The starting design is a 64-residue minibinder that lays two helices against its target, an HD domain protein. Every structure and outcome described here is a model's prediction, and none has been checked by experiment.

Target sequence: MTNTSTLLEKALQIATDAHLYQVDKAGVPYIFHPIRVSNRCSTDDERIVALLHDTIEDTEVTAEYLLMEGFPRNIVDAILSVTRNEDENYEDFIKRSRLNPIGRQVKLHDLEDNMDITRLNELTEKDLYRLNKYIKAYKYLKE

Starting design: GAEEMKRLLMDSFVGVMNAMRATFASGLSQETKSAIVEALFEVLKILADISDKFSDEDKRRKNQ

This is the structural model for those sequences.
């Protein structure tokens, strides 16, 4: 068994525990978002980061905890690269995430899932604002 | 309806999560634990796909 396969399983366990009872805007389990993002990824490192990408931002999971659980620093750095800092504006956040090769790919797929309009009932002005912001970020990350 | 589907998806996810917790806590070999966790991961992927199709179906009903 390779360390990456074992780490992917551990990432899944941590993500499922951390997002327990969280729901998205449609009222379905939040965990399905990181799972869909992970399914879009090409490498196991990207899949691990995708599964965990909202855990530091939205749960009690910390970078220190992940390091103690055995995730290598490059994986934790990638998760941090897609975790928005408290006072960081969105443009600076996207610029920072682009600098990490794993984080960049995960953020692209995160935006793809967030821009999936088939899960929306009707576009509101708030939805249009968010979609336009996401489209700009996606194009920048693709450059 | 929609509320029952949301509840069933959450119940199903919780069931998978509990099975994963029990597997990791077990005295089974790492090979057996990995096989079980891989199967549970596949179940979660199916649930995520069902969630997507539920959203598409809900959209069609509201457009009528």
């Amino acid at each position: 068994m390779t360390n990456t396969s074992t780490l992917l399983e551990k990432a899944l366990q941590i993500a499922t525990d951390a997002h327990l009872y969280q729901v998205d805007k449609a009222g379905v389990p939040y965990i399905f978002h990181p799972i869909r993002v992970s399914n879009r990824c090409s490498t196991d490192d990207e899949r691990i980061v995708a599964l965990l990408h909202d855990t530091i931002e939205d749960t009690e999971v910390t970078a220190e905890y992940l390091l103690m659980e055995g995730f290598p620093r490059n994986i934790v750095d990638a998760i941090l690269s897609v975790t928005r800092n408290e006072d960081e504006n969105y443009e600076d956040f996207i610029k920072r995430s682009r600098l990490n090769p794993i984080g960049r790919q995960v953020k692209l797929h995160d935006l793809e899932d967030n821009m999936d309009i088939t899960r929306l009932n009707e576009l509101t002005e708030k939805d249009l604002y968010r979609l336009n912001k996401y489209i700009k970020a996606y194009k920048y990350l693709k450059e | 309806g929609a509320e029952e589907m949301k509840r069933l998806l959450m119940d199903s996810f919780v069931g998978v999560m509990n099975a994963m917790r029990a597997t990791f806590a077990s005295g089974l070999s790492q090979e057996t634990k990995s096989a079980i966790v891989e199967a549970l991961f596949e179940v979660l992927k199916i649930l995520a796909d069902i969630s997507d199709k539920f959203s598409d179906e809900d959209k069609r009903r509201k457009n009528q």

On the binder's first helix, F13 nestles among target T16, L20, P29 and I31, while binder R21 forms a salt bridge with target D17. On the second helix, F41 and L44 cover a hydrophobic patch around target L12, and binder L47, A48 and S51 gather around target F32. Farther along, binder D52 pairs with target R36 and R119.

Binder M17 rests on target T16, so what should we expect from M17R? The design is predicted to bind far more tightly and becomes the running best. Arginine keeps the old contact, reaches target L20 and forms a salt bridge with target D17. The wider packing, the charge pairing or both may account for the gain.

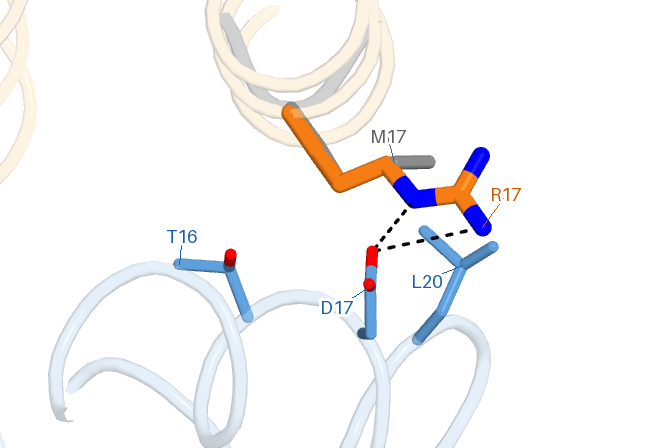
M17R beside target T16, D17 and L20, with the old side chain gray, the new one orange and target residues blue. These views use one predicted model apiece and draw its polar contacts as dashes; the text counts only contacts that most of the models share.

What about K59A, at a binder lysine that sits near the positive charge of target R119? It ranks about the same and is not kept. Alanine only grazes target K25, and any repulsion it relieves seems to matter little.

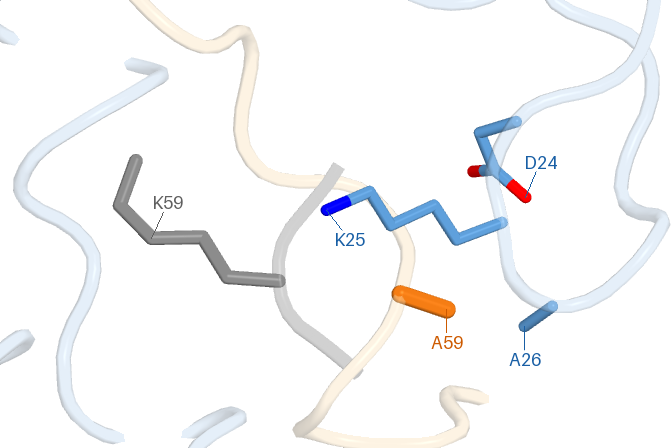
K59A near target D24, K25 and A26, with the old binder overlaid on the new pose.

Binder F54 has no steady partner, and binder E57 only brushes target R119 and L120. What do F54T and E57R do together? Predicted affinity hardly moves, and the running best stands. Threonine finds no partner either, while arginine lands near the like charges of target R36 and R119.

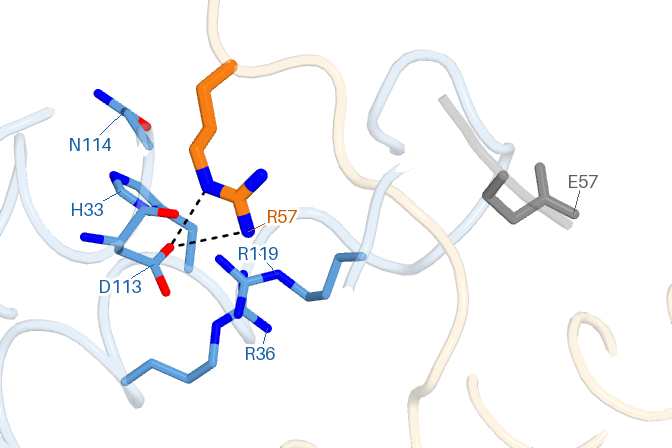
E57R near target R36 and R119, with the old binder overlaid on the new pose.

Binder S55 just reaches target R119. How does S55V fare? It is expected to help, and joins M17R in the running best. The pose shifts, and valine contacts target A26, V28 and R119, probably giving this loop surface a better nonpolar partner than serine does. Binder D52 also gains a salt bridge with target R36, while binder K6 loses its hydrogen bond to the backbone of target A26.

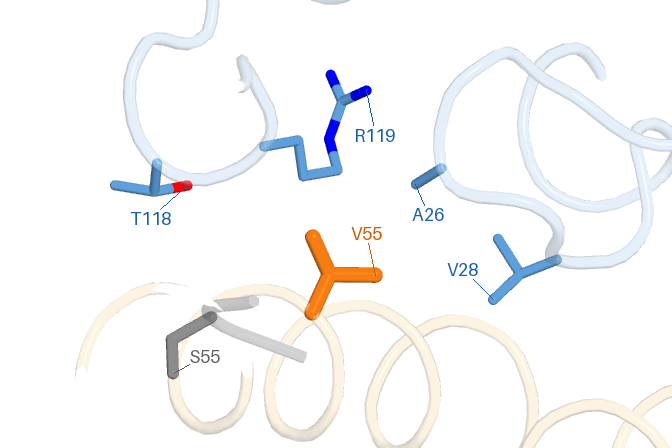
S55V among target A26, V28, T118 and R119.

What follows from F24I and Q30M, where the phenylalanine lies against target E9 and Q13 and the glutamine skims E9? The ranking is essentially level, so neither is adopted. Isoleucine retains target Q13, and methionine makes no lasting contact. The aromatic ring appears dispensable here.

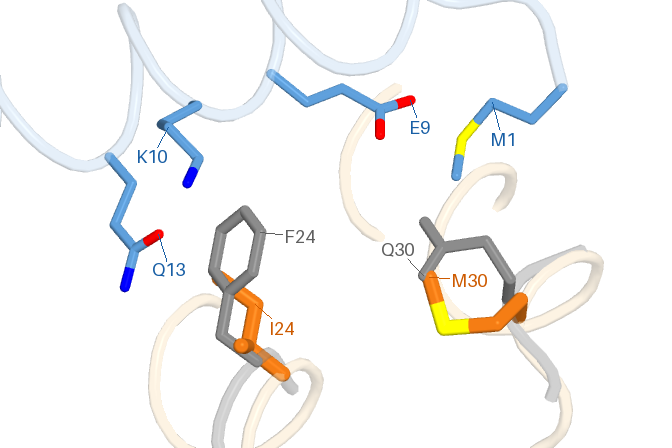
F24I and Q30M with target M1, E9, K10 and Q13.

Binder M10 touches target Y21 and P29, and binder F41 sits among target L8, L12, I35 and L51. What happens with M10H and F41L? The pair is expected to reduce affinity and is dropped. Histidine only grazes target L20 and P29, leucine holds just target L12, and several contacts along the binder's first helix disappear. Lost hydrophobic packing is the likely cost, though we cannot divide it between the substitutions.

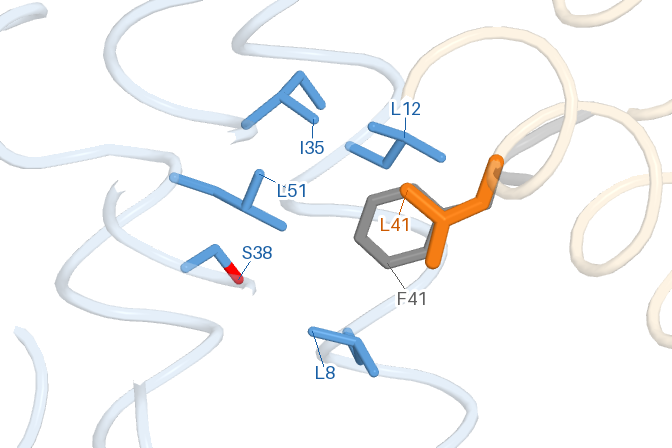
F41L facing target L8, L12, I35 and L51.

In the running best's shifted pose, binder K59 hydrogen-bonds to the backbone of target T118 and L120. What does K59A do in this setting? No real change in binding is predicted, and lysine stays. Alanine scarcely reaches target N121, which suggests those hydrogen bonds bring little net benefit.

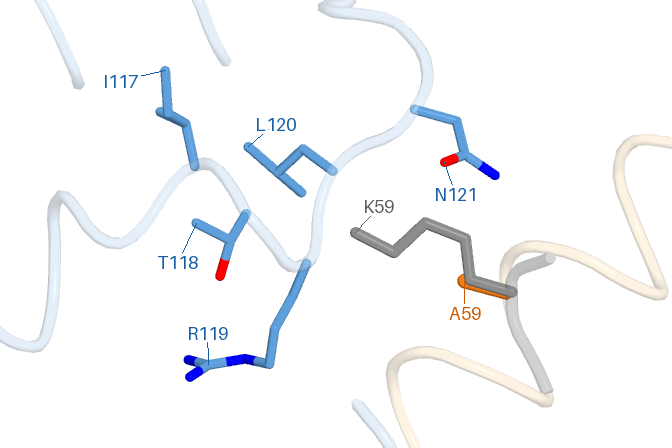
K59A alongside target T118, L120 and N121.

And D56K, at an aspartate in glancing contact with target T118? This design ranks about even and is set aside. Lysine forms a salt bridge with target D116, hydrogen-bonds to T118 and lies along T118 and R119. Binder D52, however, loses its salt bridge with target R36, which may offset those gains.

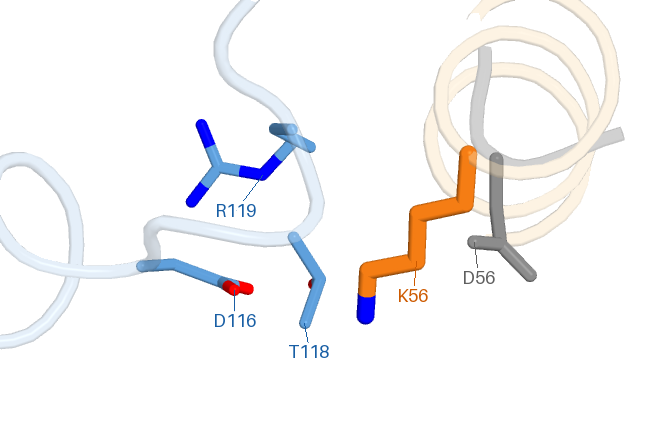
D56K with target D116, T118 and R119.

Binder R21 pairs with target D17, and binder L47 leans on target F32. Where do R21L and L47P take us? The design ranks far worse and is discarded. Its placement on the target is too uncertain for us to read new contacts. Leucine cannot form the salt bridge, and proline tends to break a helix, so either could be responsible.

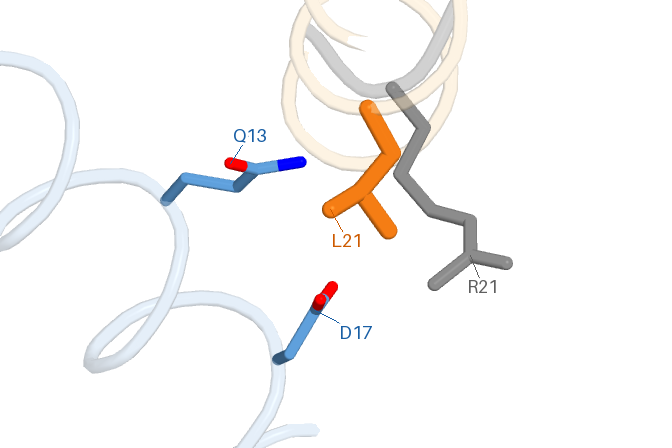
R21L near target Q13 and D17, with the variant overlaid on the earlier design's pose.

Suppose the substitutions are V37L, at a valine against target E9, and L47G, at that same leucine on target F32? Much weaker binding is predicted, and the running best stands. Binder L37 still meets target E9, but glycine hardly reaches target F32, and binder V55 loses target A26 and V28. Glycine offers no side chain and favors helices poorly, a plausible cause, although V37L may contribute.

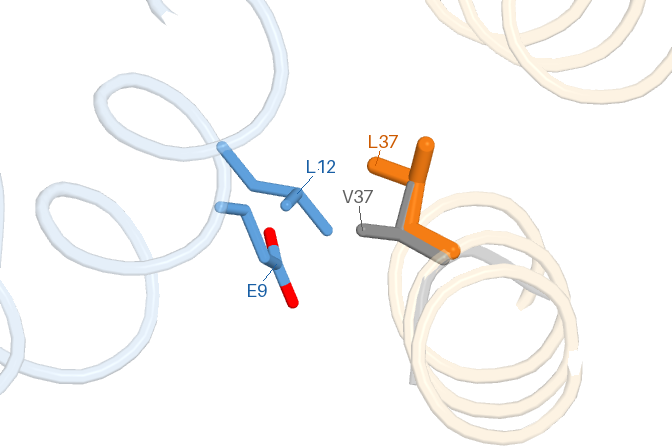
V37L beside target E9 and L12.

What if the same two residues, resting on target E9 and F32, undergo V37L and L47E? This too is expected to hurt badly and is not kept. Both contacts survive, though binder V55 loses target V28. A carboxylate probably suits the aromatic surface of target F32 poorly. Yet this design and the previous one share V37L, so position 47 cannot take the blame alone.

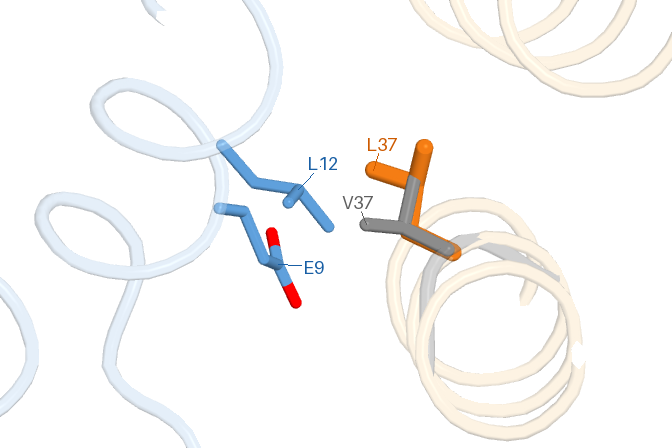
V37L, in the design carrying L47E, beside target E9 and L12.

Binder D56 still brushes target T118, and binder K59 still bonds to the backbone of target T118 and L120. What do D56K and K59A give together? The pair is expected to enhance affinity, and both enter the running best. Binder K56 pairs with target D116 and lies along T118 and R119, while binder A59 settles against target L120 and N121. Binder N63 gains a hydrogen bond to the backbone of target N121, although the salt bridge from binder D52 to target R36 is lost. Neither substitution helps alone, so perhaps the smaller residue at 59 lets the helix end fit the loop once lysine anchors it nearby.

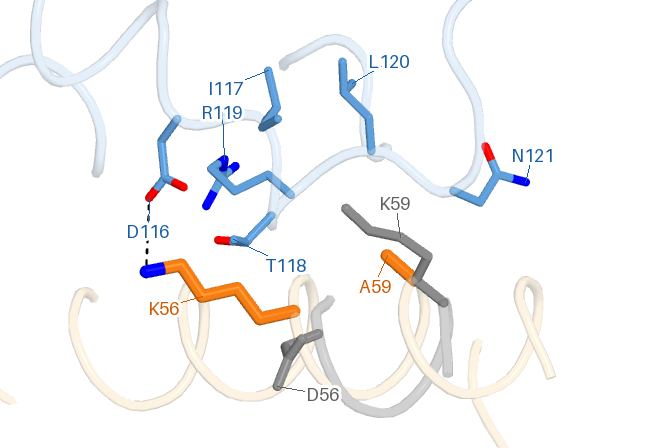
D56K and K59A along the target stretch from D116 to N121.

Binder S34 hydrogen-bonds to target E9. What comes of S34R? The ranking holds steady, and serine stays. Arginine lies against target M1 and E9 without forming a salt bridge, so a nearby opposite charge does not guarantee a pairing.

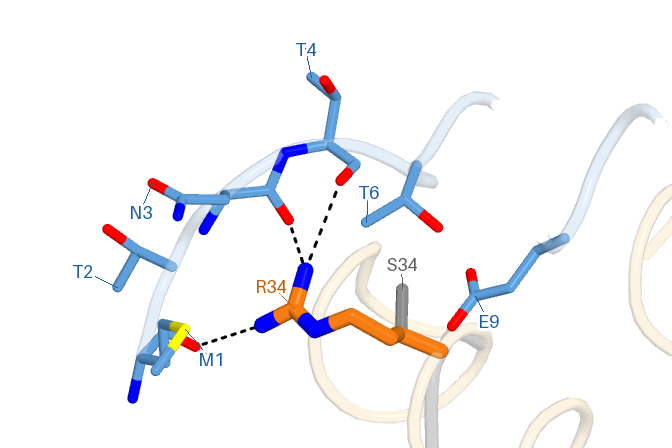
S34R near target M1, T6 and E9.

How about M20S and F41Y, where the methionine touches target L12 and Q13 and the phenylalanine touches target L8, L12 and L51? Predicted binding is much the same, and neither is retained. Serine only skims target Q13, while tyrosine contacts target L12, I35 and L51 and hydrogen-bonds to S38. The patch seems to accept either ring, though a gain at one position could mask a loss at the other.

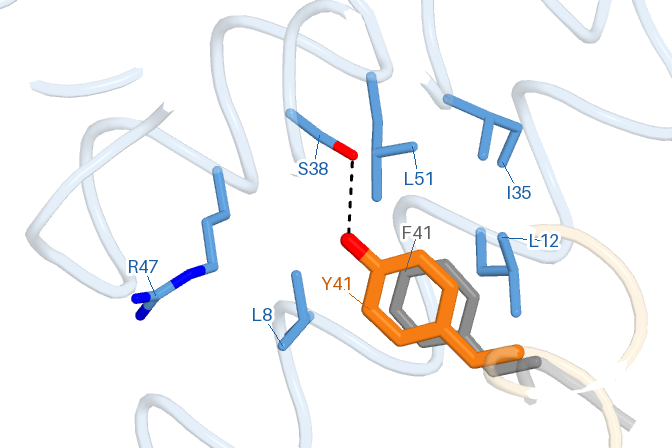
F41Y among target L12, I35, S38 and L51.

Binder F13 now sits against target T16, L20 and I31, while binder R61 has no stable contact. What do we get from F13Y and R61K? The design ranks alongside the running best without replacing it. Tyrosine keeps those neighbors, adds target P29 and hydrogen-bonds to the backbone of target T16 and L20; lysine stays unengaged. The new bonds may merely repay the cost of taking a hydroxyl out of water.

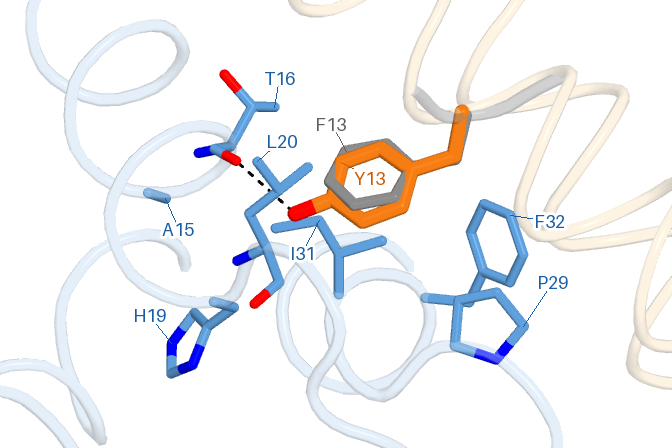
F13Y among target T16, L20, P29 and I31.

With binder M20 on target L12 and Q13, and binder A59 on target L120 and N121, what is the effect of M20I and A59N? Expected affinity is about unchanged, so both are left behind. Isoleucine preserves methionine's contacts. Asparagine bonds to the backbone of target R119 and L120 and touches N121, but binder N63 loses its hold on target N121, possibly an even trade.

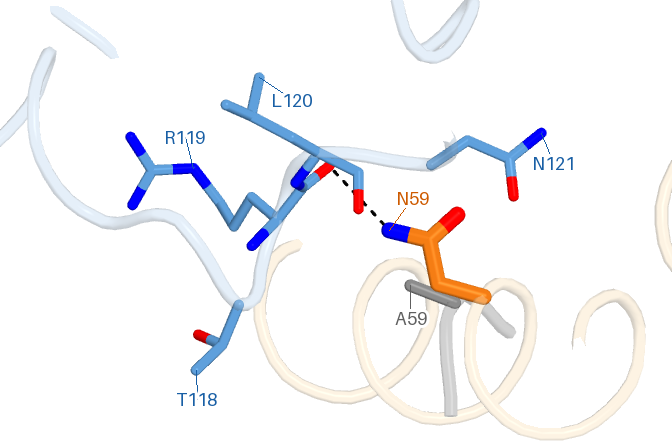
A59N beside target R119, L120 and N121.

Binder V37 rests against target E9, so what does V37I bring? It makes no appreciable difference to the ranking, and valine remains. Isoleucine meets the same target residue, and its extra carbon apparently finds nothing more to cover.

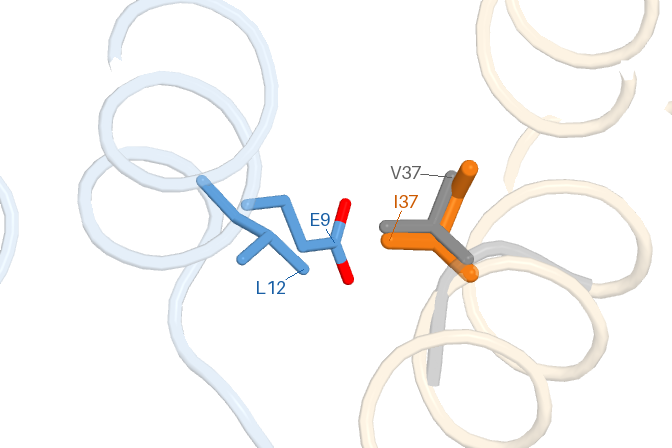
V37I beside target E9 and L12.

Binder R17 lies on target T16 and L20 and pairs with D17, while binder E38 sits near the like charge of target E9. How do R17V and E38Q fare? They are predicted to leave binding about where it is and are not adopted. Valine keeps target T16 and L20 without the salt bridge, and glutamine hydrogen-bonds to target E9. Either packing is what matters most at position 17, or relief of repulsion at 38 compensates for the lost bridge.

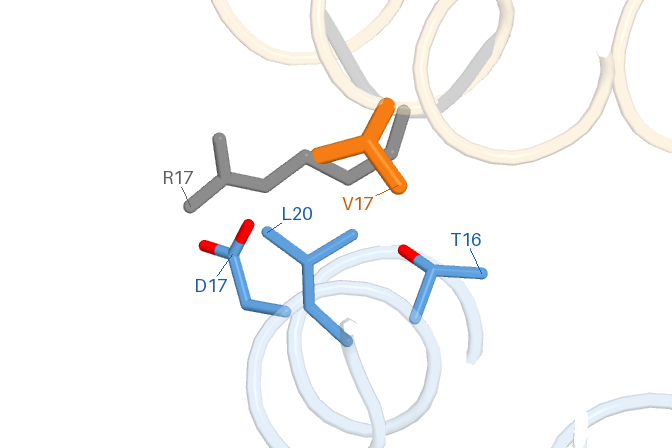
R17V with target T16, D17 and L20.

Binder D52 touches target R36, pairs with target R119 and lies near target D116. What would D52E change? The design ranks about the same, and aspartate stays. Glutamate forms salt bridges with both arginines but sits close to acidic target D113 as well as D116, so attraction and repulsion may cancel.

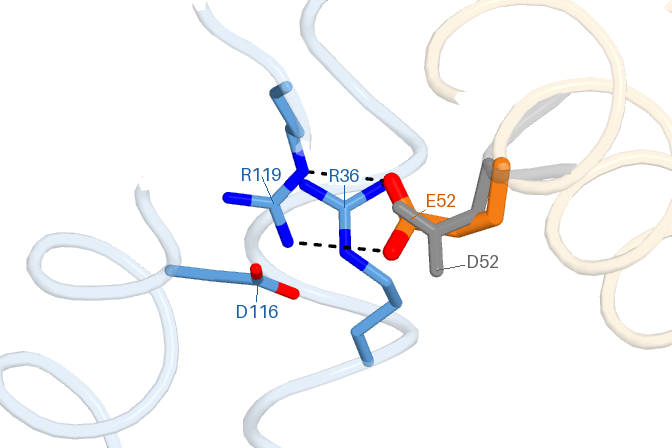
D52E among target R36, D116 and R119.

The best design overall carries M17R, S55V, D56K and K59A. It ranks far better than the start, and its interface is predicted with confidence.

Final design: GAEEMKRLLMDSFVGVRNAMRATFASGLSQETKSAIVEALFEVLKILADISDKFVKEDARRKNQ

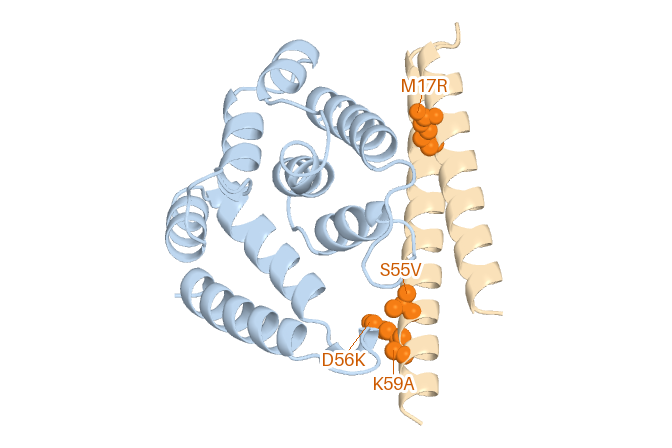
The whole final complex, with the target pale blue, the binder pale orange and the side chains from M17R, S55V, D56K and K59A as orange spheres.

What, then, does this target want? The predictions favor a hydrophobic core, with an aromatic ring at binder 13 against target T16, L20 and I31, another at binder 41 against target L12 and L51, and leucine at binder 47 on target F32. At binder 17 they favor a side chain that reaches both target T16 and L20, and arginine there also joins binder R21 in pairing with target D17. Toward the end of the second helix, they favor valine at 55 against target A26 and V28, and lysine at 56 together with alanine at 59 along the target stretch from D116 to N121.

The designs that rank worse suggest what to avoid, though each changes two positions at once: proline, glycine or glutamate at binder 47, with the accompanying R21L or V37L also under suspicion, and reduced hydrophobic coverage at binder 10 and 41. Extra hydrogen bonds and salt bridges often leave predicted affinity unchanged, so each is best weighed against the contacts it displaces.